Engineer: The target is a nitroreductase family deazaflavin-dependent oxidoreductase from Actinomycetota, possibly one domain of it: MSQYEPSPWEPIADHVERYLSTNGEDGFLWEGAETIVLTTTGAKSGKLRRTPLIRVTDGERYFCVASMGGAPNNPQWFHNMVANPSVTVQDRADVHNLVARVATPEEKAKYWSIATAAWPAYDAYQASTERDIPLVICEKA

The starting binder is a nanobody: QLQLVESGGGLVQAGGSMRLSCAASRNIYDLTTGWHRQAPGKQRELVAKIYRDKTDYADSVKGRFTISRDNTKNTVYLQMNSLKVEDTAVYYCAADSVLPYKTYWGQGTQVTVSS

The two are predicted to dock like this:
Amino acid sequence: MSQYEPSPWEPIADHVERYLSTNGEDGFLWEGAETIVLTTTGAKSGKLRRTPLIRVTDGERYFCVASMGGAPNNPQWFHNMVANPSVTVQDRADVHNLVARVATPEEKAKYWSIATAAWPAYDAYQASTERDIPLVICEKA
Amino acid sequence: QLQLVESGGGLVQAGGSMRLSCAASRNIYDLTTGWHRQAPGKQRELVAKIYRDKTDYADSVKGRFTISRDNTKNTVYLQMNSLKVEDTAVYYCAADSVLPYKTYWGQGTQVTVSS
């Protein structure tokens, strides 16, 4: 279908390549965190884009945190999922075709502790920016 | 989340050699790590970087400086040979993370090359 376009940032492209080719055996533990690979459709190009994210799940849903370490702007994958909410999450060998949506303020408040349990620094990132860091909920249709 | 501590700087005569070390608080194999420097009145500039087995150097240091890494010690080195007065600067260790998409910096070490 659509062609995959690797990230121009080599560490991201390399991590994605290794993760996908080994079903996460190489890359699941990355920089001290458990990870997944998110695939979105580029909002303009229509090409597949892939990025590693910290693995955040309650066992039924995946949560994607658009933190950028507290940077002032949302990541490109966030804009892609808003334009096309059909996403793929790969968790090791498990590939999930999911529908993404931005959590409401109530949902973010409800689920944020799942994110901070996976990566406690998310609280510091949110405190360091005026941007309301989006929490994206990915679930089956 | 990641702390970087430089060491090895100091005073050296032109033509001499010096090795800088950057100790990381955790494994850095998956990070792009490297060295930047800032001379007085100048902007900070990339000197050398390493990602896995790939290295890259500023033109001004090619053939004189070598970056290397010891993953068992979580340490990145900069071997500086044939030093020139213009190499005088504060040298900063840096590491680029994809989680959380951030650059971590050390506090810097002074290198002074005297004629």
């Amino acid at each position: 279908m659509s062609q995959y376009e690797p990230s121009p940032w080599e560490p991201i492209a390399d991590h994605v390549e290794r993760y996908l080719s080994t079903n996460g055996e190489d890359g699941f533990l990355w920089e001290g965190a458990e990870t997944i690979v998110l695939t979105t459709t580029g909002a303009k190009s229509g090409k597949l884009r892939r990025t590693p994210l910290i693995r955040v799940t309650d066992g039924e849903r995946y949560f994607c945190v658009a933190s950028m370490g507290g940077a002032p702007n949302n990541p490109q994958w966030f804009h892609n999922m808003v334009a096309n909410p059909s996403v793929t999450v790969q968790d090791r060998a498990d590939v999930h075709n999911l529908v993404a949506r931005v959590a409401t303020p109530e949902e973010k408040a409800k689920y944020w502790s799942i994110a901070t349990a996976a990566w406690p620094a998310y609280d510091a990132y949110q405190a360091s920016t005026e941007r309301d860091i989006p929490l994206v909920i990915c679930e089956k249709a | 989340q990641l702390q970087l501590v430089e060491s090895g700087g100091g005073l050296v005569q032109a033509g001499g050699s010096m090795r800088l070390s950057c100790a990381a608080s955790r494994n850095i194999y998956d990070l792009t790590t490297g060295w930047h420097r800032q001379a007085p009145g100048k902007q900070r500039e990339l000197v050398a970087k390493i990602y896995r087995d790939k290295t890259d150097y500023a033109d001004s240091v090619k053939g004189r400086f070598t970056i290397s890494r010891d993953n068992t010690k979580n340490t990145v080195y900069l071997q500086m040979n044939s030093l020139k007065v213009e190499d005088t600067a504060v040298y900063y260790c840096a590491a680029d993370s994809v989680l959380p998409y951030k650059t971590y910096w050390g506090q810097g070490t002074q290198v002074t090359v005297s004629s």

Numbering runs sequentially along each chain, without an antibody scheme. Where do the two meet?

Analyst: Every structure and effect here comes from computationally predicting and scoring the interface, not from measurement. The binder's CDR3 covers much of the site: Val98 lies against target Pro11 and Ile12, Leu99 against Trp30, Glu31, Thr35, Pro52 and Leu53, and Tyr101 against Trp9, Ile12 and Met68. CDR1 meets the target loop bearing Trp30 and Glu31, while CDR2 faces a helical stretch with Glu10, Asp14 and Arg18.

Engineer: Each trial is compared with the baseline, the best design so far. What does the mutation Pro100Glu do in CDR3?

Analyst: It is predicted to be advantageous and enters the baseline. Proline rests against target Gly69 and Tyr125, with a backbone hydrogen bond to Gly69. Glutamate instead touches target Trp119 and hydrogen-bonds to Tyr125. A polar side chain able to reach these aromatics may outweigh the lost contacts, which include binder Leu99's with target Leu53.

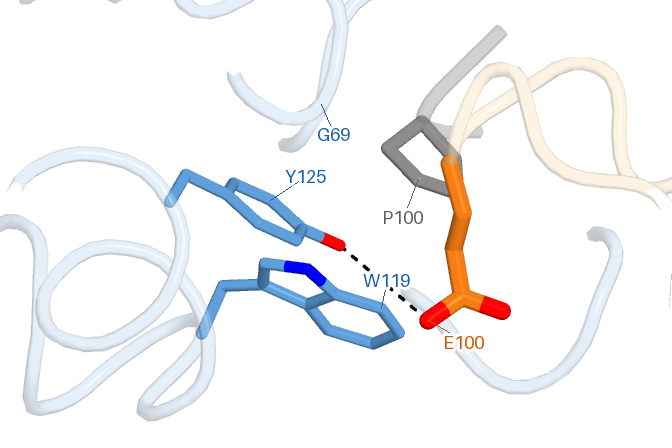
Pro100Glu, with the old side chain gray, the new one orange, and target Gly69, Trp119 and Tyr125 blue. Only one of the repeated predictions is pictured each time, with dashes for its possible hydrogen bonds; some don't hold up in repeat predictions, and the text doesn't count them.

Engineer: What about Ser97Thr, in the same loop?

Analyst: That is predicted to be tolerated, with no gain, so serine stays. Serine hydrogen-bonds to target Glu31, which threonine hardly reaches. Contacts gained elsewhere, including a hydrogen bond from binder Tyr51 to target Asp14, may compensate.

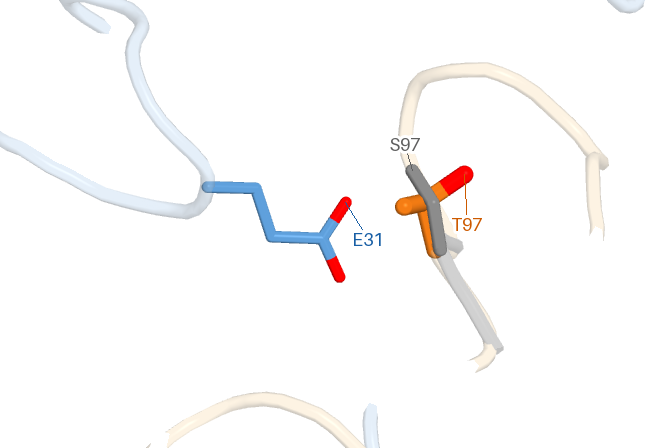
Ser97Thr beside target Glu31.

Engineer: How does Arg52Ala fare in CDR2?

Analyst: The prediction is neutral, and the baseline stands. Arginine forms a salt bridge with target Asp26 but also lies against the positively charged target Arg18. Alanine only grazes Arg18. Removing an attraction and a repulsion together plausibly leaves little net change.

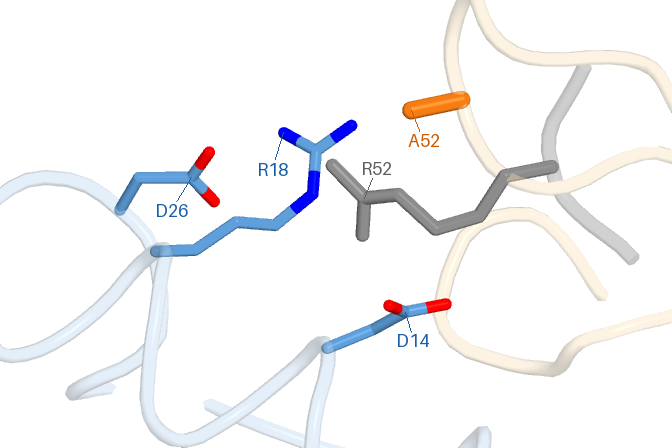
Arg52Ala with target Asp14, Arg18 and Asp26.

Engineer: And Tyr101Val, back in CDR3?

Analyst: Valine is predicted to be tolerated, though it isn't adopted. The tyrosine contacts target Trp9 and Met68, whereas valine contacts Met68 and Gly69, so a smaller hydrophobic group seems adequate in this baseline. Binder Glu100 also loses its hydrogen bond to target Tyr125 without an evident net cost.

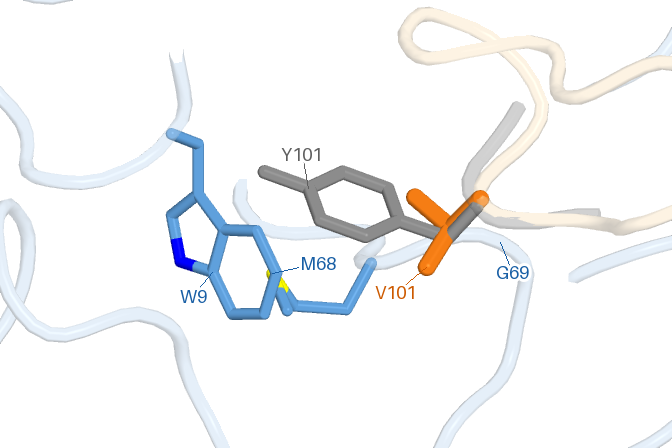
Tyr101Val near target Trp9, Met68 and Gly69.

Engineer: What happens with Asp30Ser in CDR1?

Analyst: It comes out about even in the prediction, so aspartate remains. Both residues sit against target Trp30 and Glu31 and hydrogen-bond to the Glu31 backbone, and serine adds a backbone hydrogen bond to Trp30. This suggests that a small polar residue serves here with or without a charge.

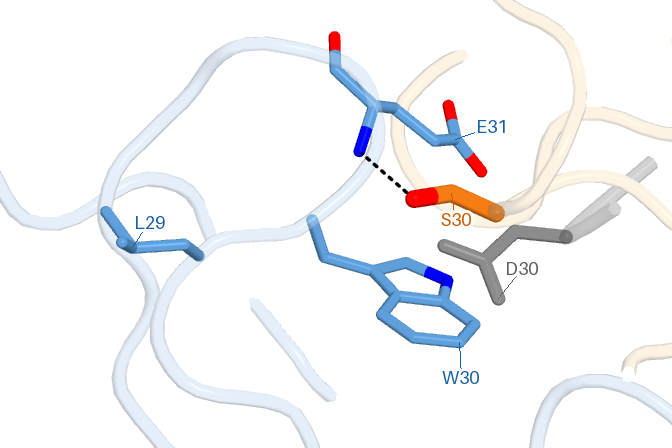
Asp30Ser alongside target Leu29, Trp30 and Glu31.

Engineer: Suppose position 100 becomes aromatic, with Glu100Tyr?

Analyst: The swap is predicted to be tolerated, and glutamate keeps its place. Tyrosine gives up the hydrogen bond to target Tyr125, retains Trp119 and adds Ala121. Meanwhile, binder Leu99 gains a backbone hydrogen bond to target Tyr125, which may replace the missing one.

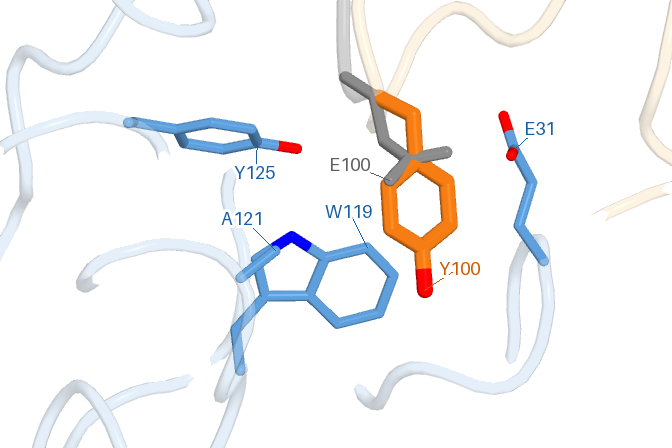
Glu100Tyr with target Glu31, Trp119, Ala121 and Tyr125.

Engineer: And the same ring next door, Leu99Tyr?

Analyst: That is predicted to be damaging, so leucine stays. In this baseline, leucine nestles against target Trp30 and Glu31, with a backbone hydrogen bond to Glu31. Tyrosine also reaches target Ile54 and Trp119 and hydrogen-bonds to Thr35 and the Trp30 backbone. However, the binder shifts, and its Glu100 loses target Trp119. The ring may be too large to fit without disturbing its neighbors.

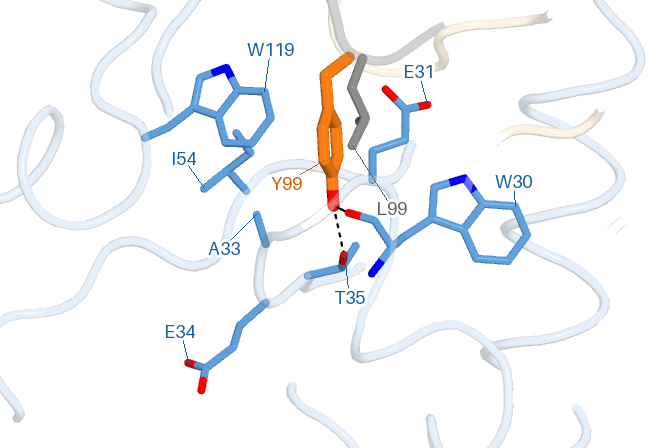
Leu99Tyr among target Trp30, Glu31, Thr35, Ile54 and Trp119.

Engineer: What does Glu100Asp give?

Analyst: No real change is predicted, and it isn't carried forward. The shorter acid still hydrogen-bonds to target Tyr125 and leans on that residue instead of Trp119. Either length of acid apparently suits this spot.

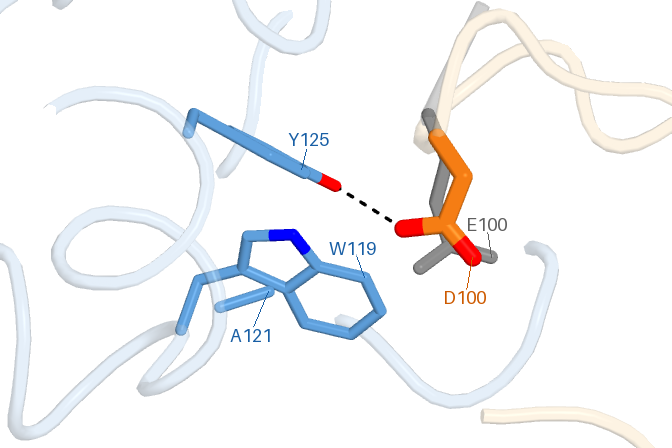
Glu100Asp beside target Trp119, Ala121 and Tyr125.

Engineer: How about Leu99Gly?

Analyst: Glycine is predicted to be severely damaging and is rejected. The binder can no longer be placed reliably, so there are no new contacts to interpret. Losing leucine's hydrophobic contact with target Trp30 and loosening CDR3 are both plausible causes.

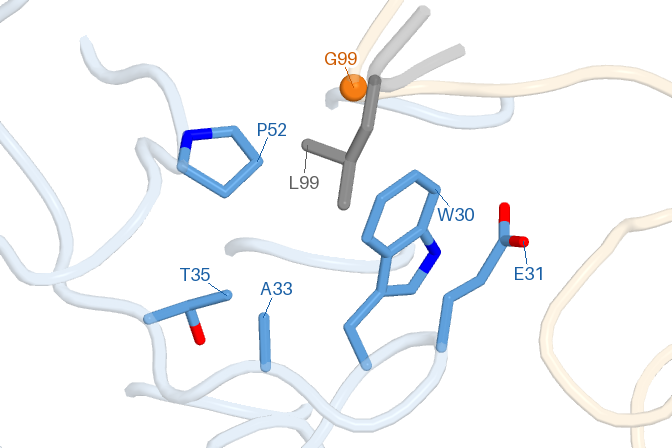
Leu99Gly with target Trp30, Glu31, Thr35 and Pro52.

Engineer: What is the effect of Ser97Val?

Analyst: It is predicted to be tolerated, leaving the baseline unchanged. Valine touches target Glu31 but cannot make serine's side-chain hydrogen bond. Together with the threonine result, this suggests that the bond is dispensable.

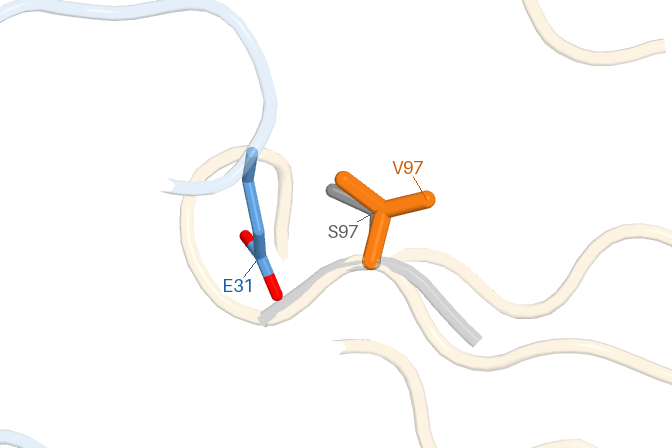
Ser97Val next to target Glu31.

Engineer: Returning to CDR1, what about Leu31Tyr?

Analyst: This mutation is predicted to be advantageous and joins Glu100 in the baseline. Leucine contacts only target Glu31, while tyrosine lies against both Trp30 and Glu31 and hydrogen-bonds to the latter. A ring with a hydroxyl seems well matched to an aromatic residue beside an acid. The binder also repositions, with its Arg26 and Lys49 forming salt bridges to target Glu31 and Glu10 respectively, so the benefit may not be wholly local.

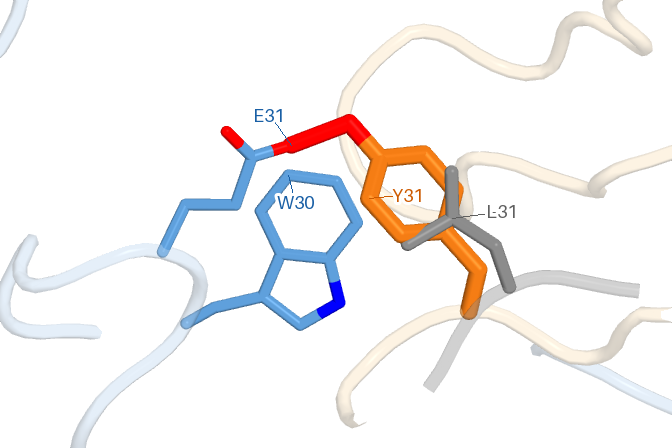
Leu31Tyr beside target Trp30 and Glu31.

Engineer: On that baseline, how does Tyr101Phe do?

Analyst: It is predicted to be damaging, and tyrosine is retained. Tyrosine now contacts target Trp9, Ile12 and Met68, and phenylalanine keeps only the latter two. Yet valine also lost Trp9 and was tolerated on the earlier baseline. That contact may matter more in the shifted arrangement, but the contacts alone don't settle it.

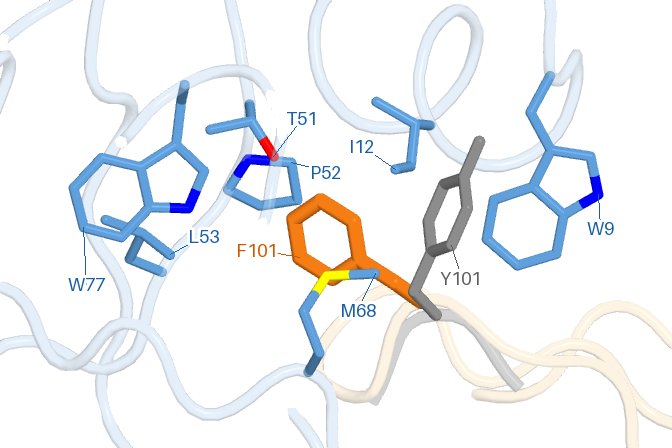
Tyr101Phe amid target residues including Trp9, Ile12 and Met68.

Engineer: What comes of Ser97Trp?

Analyst: The predicted effect is strongly damaging, so serine stays. Here serine sits against target Trp30, and tryptophan extends to Glu31 and Trp119 as well. The binder moves, and its Asp30 loses hydrogen bonds to target Trp30 and Glu31. Since threonine and valine were tolerated earlier, excess bulk is the likely problem.

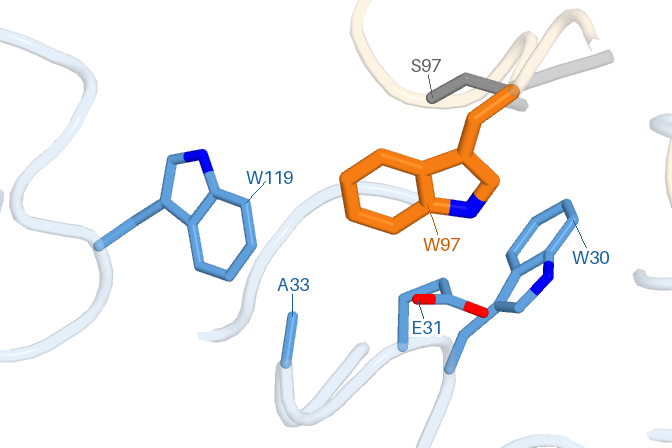
Ser97Trp with target Trp30, Glu31, Ala33 and Trp119.

Engineer: And Leu99Lys?

Analyst: Lysine is predicted to be highly damaging and is discarded. Leucine now fills a largely nonpolar patch formed by target Trp30, Thr35, Pro52, Leu53 and Ile54. Lysine keeps Trp30 and Ile54, reaches Trp119 and hydrogen-bonds to the Trp30 backbone, but loses the other three. Placing a charge there without a salt bridge probably adds to the cost.

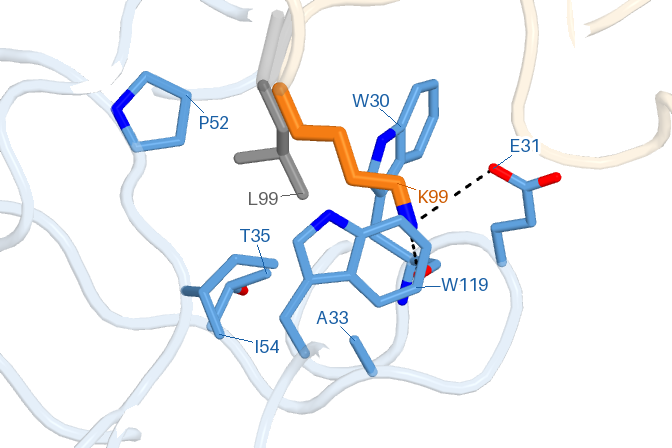
Leu99Lys among target Trp30, Thr35, Pro52, Ile54 and Trp119.

Engineer: How does Glu100Ser compare?

Analyst: It is predicted to be very damaging, so glutamate remains. In this baseline, glutamate contacts target Gly69 and Tyr125 and hydrogen-bonds to Tyr125. Serine scarcely reaches either, the binder shifts, and its Tyr31 loses target Trp30. Aspartate and tyrosine were tolerated earlier, so the position may need enough reach to engage the target more than it needs a charge.

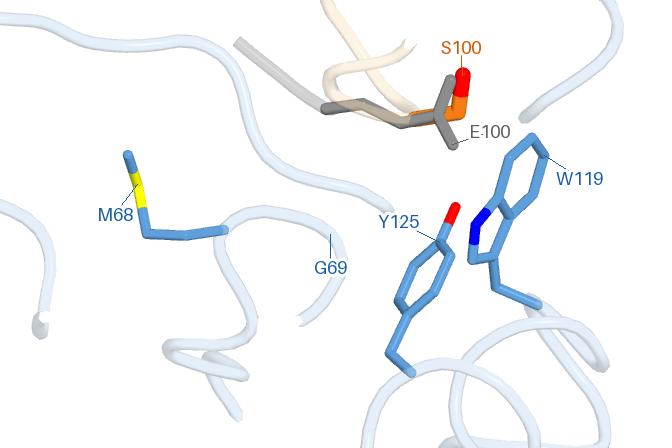
Glu100Ser near target Met68, Gly69, Trp119 and Tyr125.

Engineer: What about Tyr51Phe in CDR2?

Analyst: Phenylalanine is predicted to be advantageous and is carried forward. Tyrosine rests against target Asp14 and Arg18, phenylalanine against Arg18 alone. Around target Glu31, binder Asp30 gains a contact, while Arg26 loses its salt bridge and Tyr31 its hydrogen bond. These changes don't readily explain the gain, although shedding a hydroxyl with no bonding partner on the target might make the ring easier to bury.

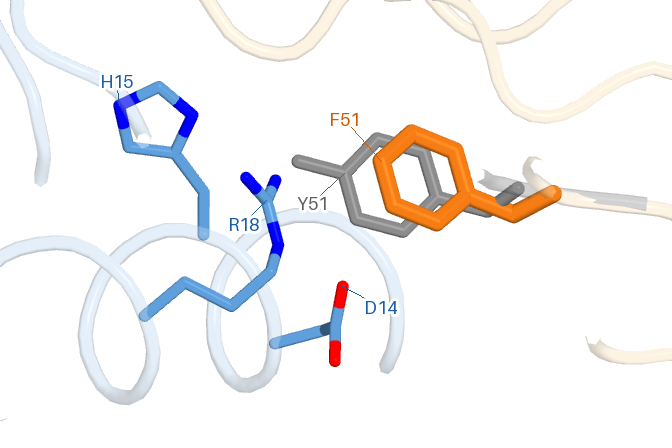
Tyr51Phe beside target Asp14, His15 and Arg18.

Engineer: Which design is best overall?

Analyst: The one combining Leu31Tyr, Tyr51Phe and Pro100Glu, which is predicted to be far better than the start and has a confidently modelled interface: QLQLVESGGGLVQAGGSMRLSCAASRNIYDYTTGWHRQAPGKQRELVAKIFRDKTDYADSVKGRFTISRDNTKNTVYLQMNSLKVEDTAVYYCAADSVLEYKTYWGQGTQVTVSS

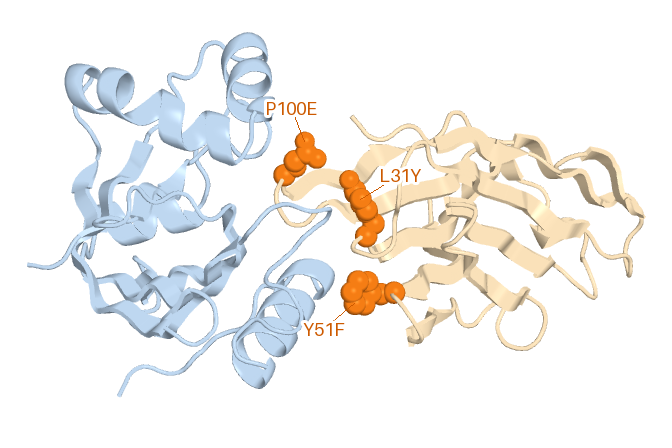
The whole final complex, with the target pale blue, the binder pale orange and the side chains that differ from the start as orange spheres.

Engineer: So what does this target want from a binder?

Analyst: The predictions favor a hydrophobic center in CDR3. Binder Leu99, on the patch around target Trp30, Pro52 and Ile54, does better than glycine, lysine or tyrosine. Binder Val98 shares that surface, though no trial tests it. Position 100 favors a side chain that engages target Tyr125 or Trp119, with glutamate matched by aspartate and tyrosine where they are compared. Position 97 suits small residues, and position 101 favors tyrosine over phenylalanine.

Outside CDR3, the predictions favor tyrosine at binder position 31, against target Trp30 and Glu31, and phenylalanine at 51, against target Arg18. The charges on binder Asp30 and Arg52 each appear optional. The changes to avoid are tryptophan at 97, serine at 100, phenylalanine at 101, and removing, charging or enlarging the side chain at 99. Extra contacts at one position are not expected to strengthen binding if they cost the neighboring residues their fit.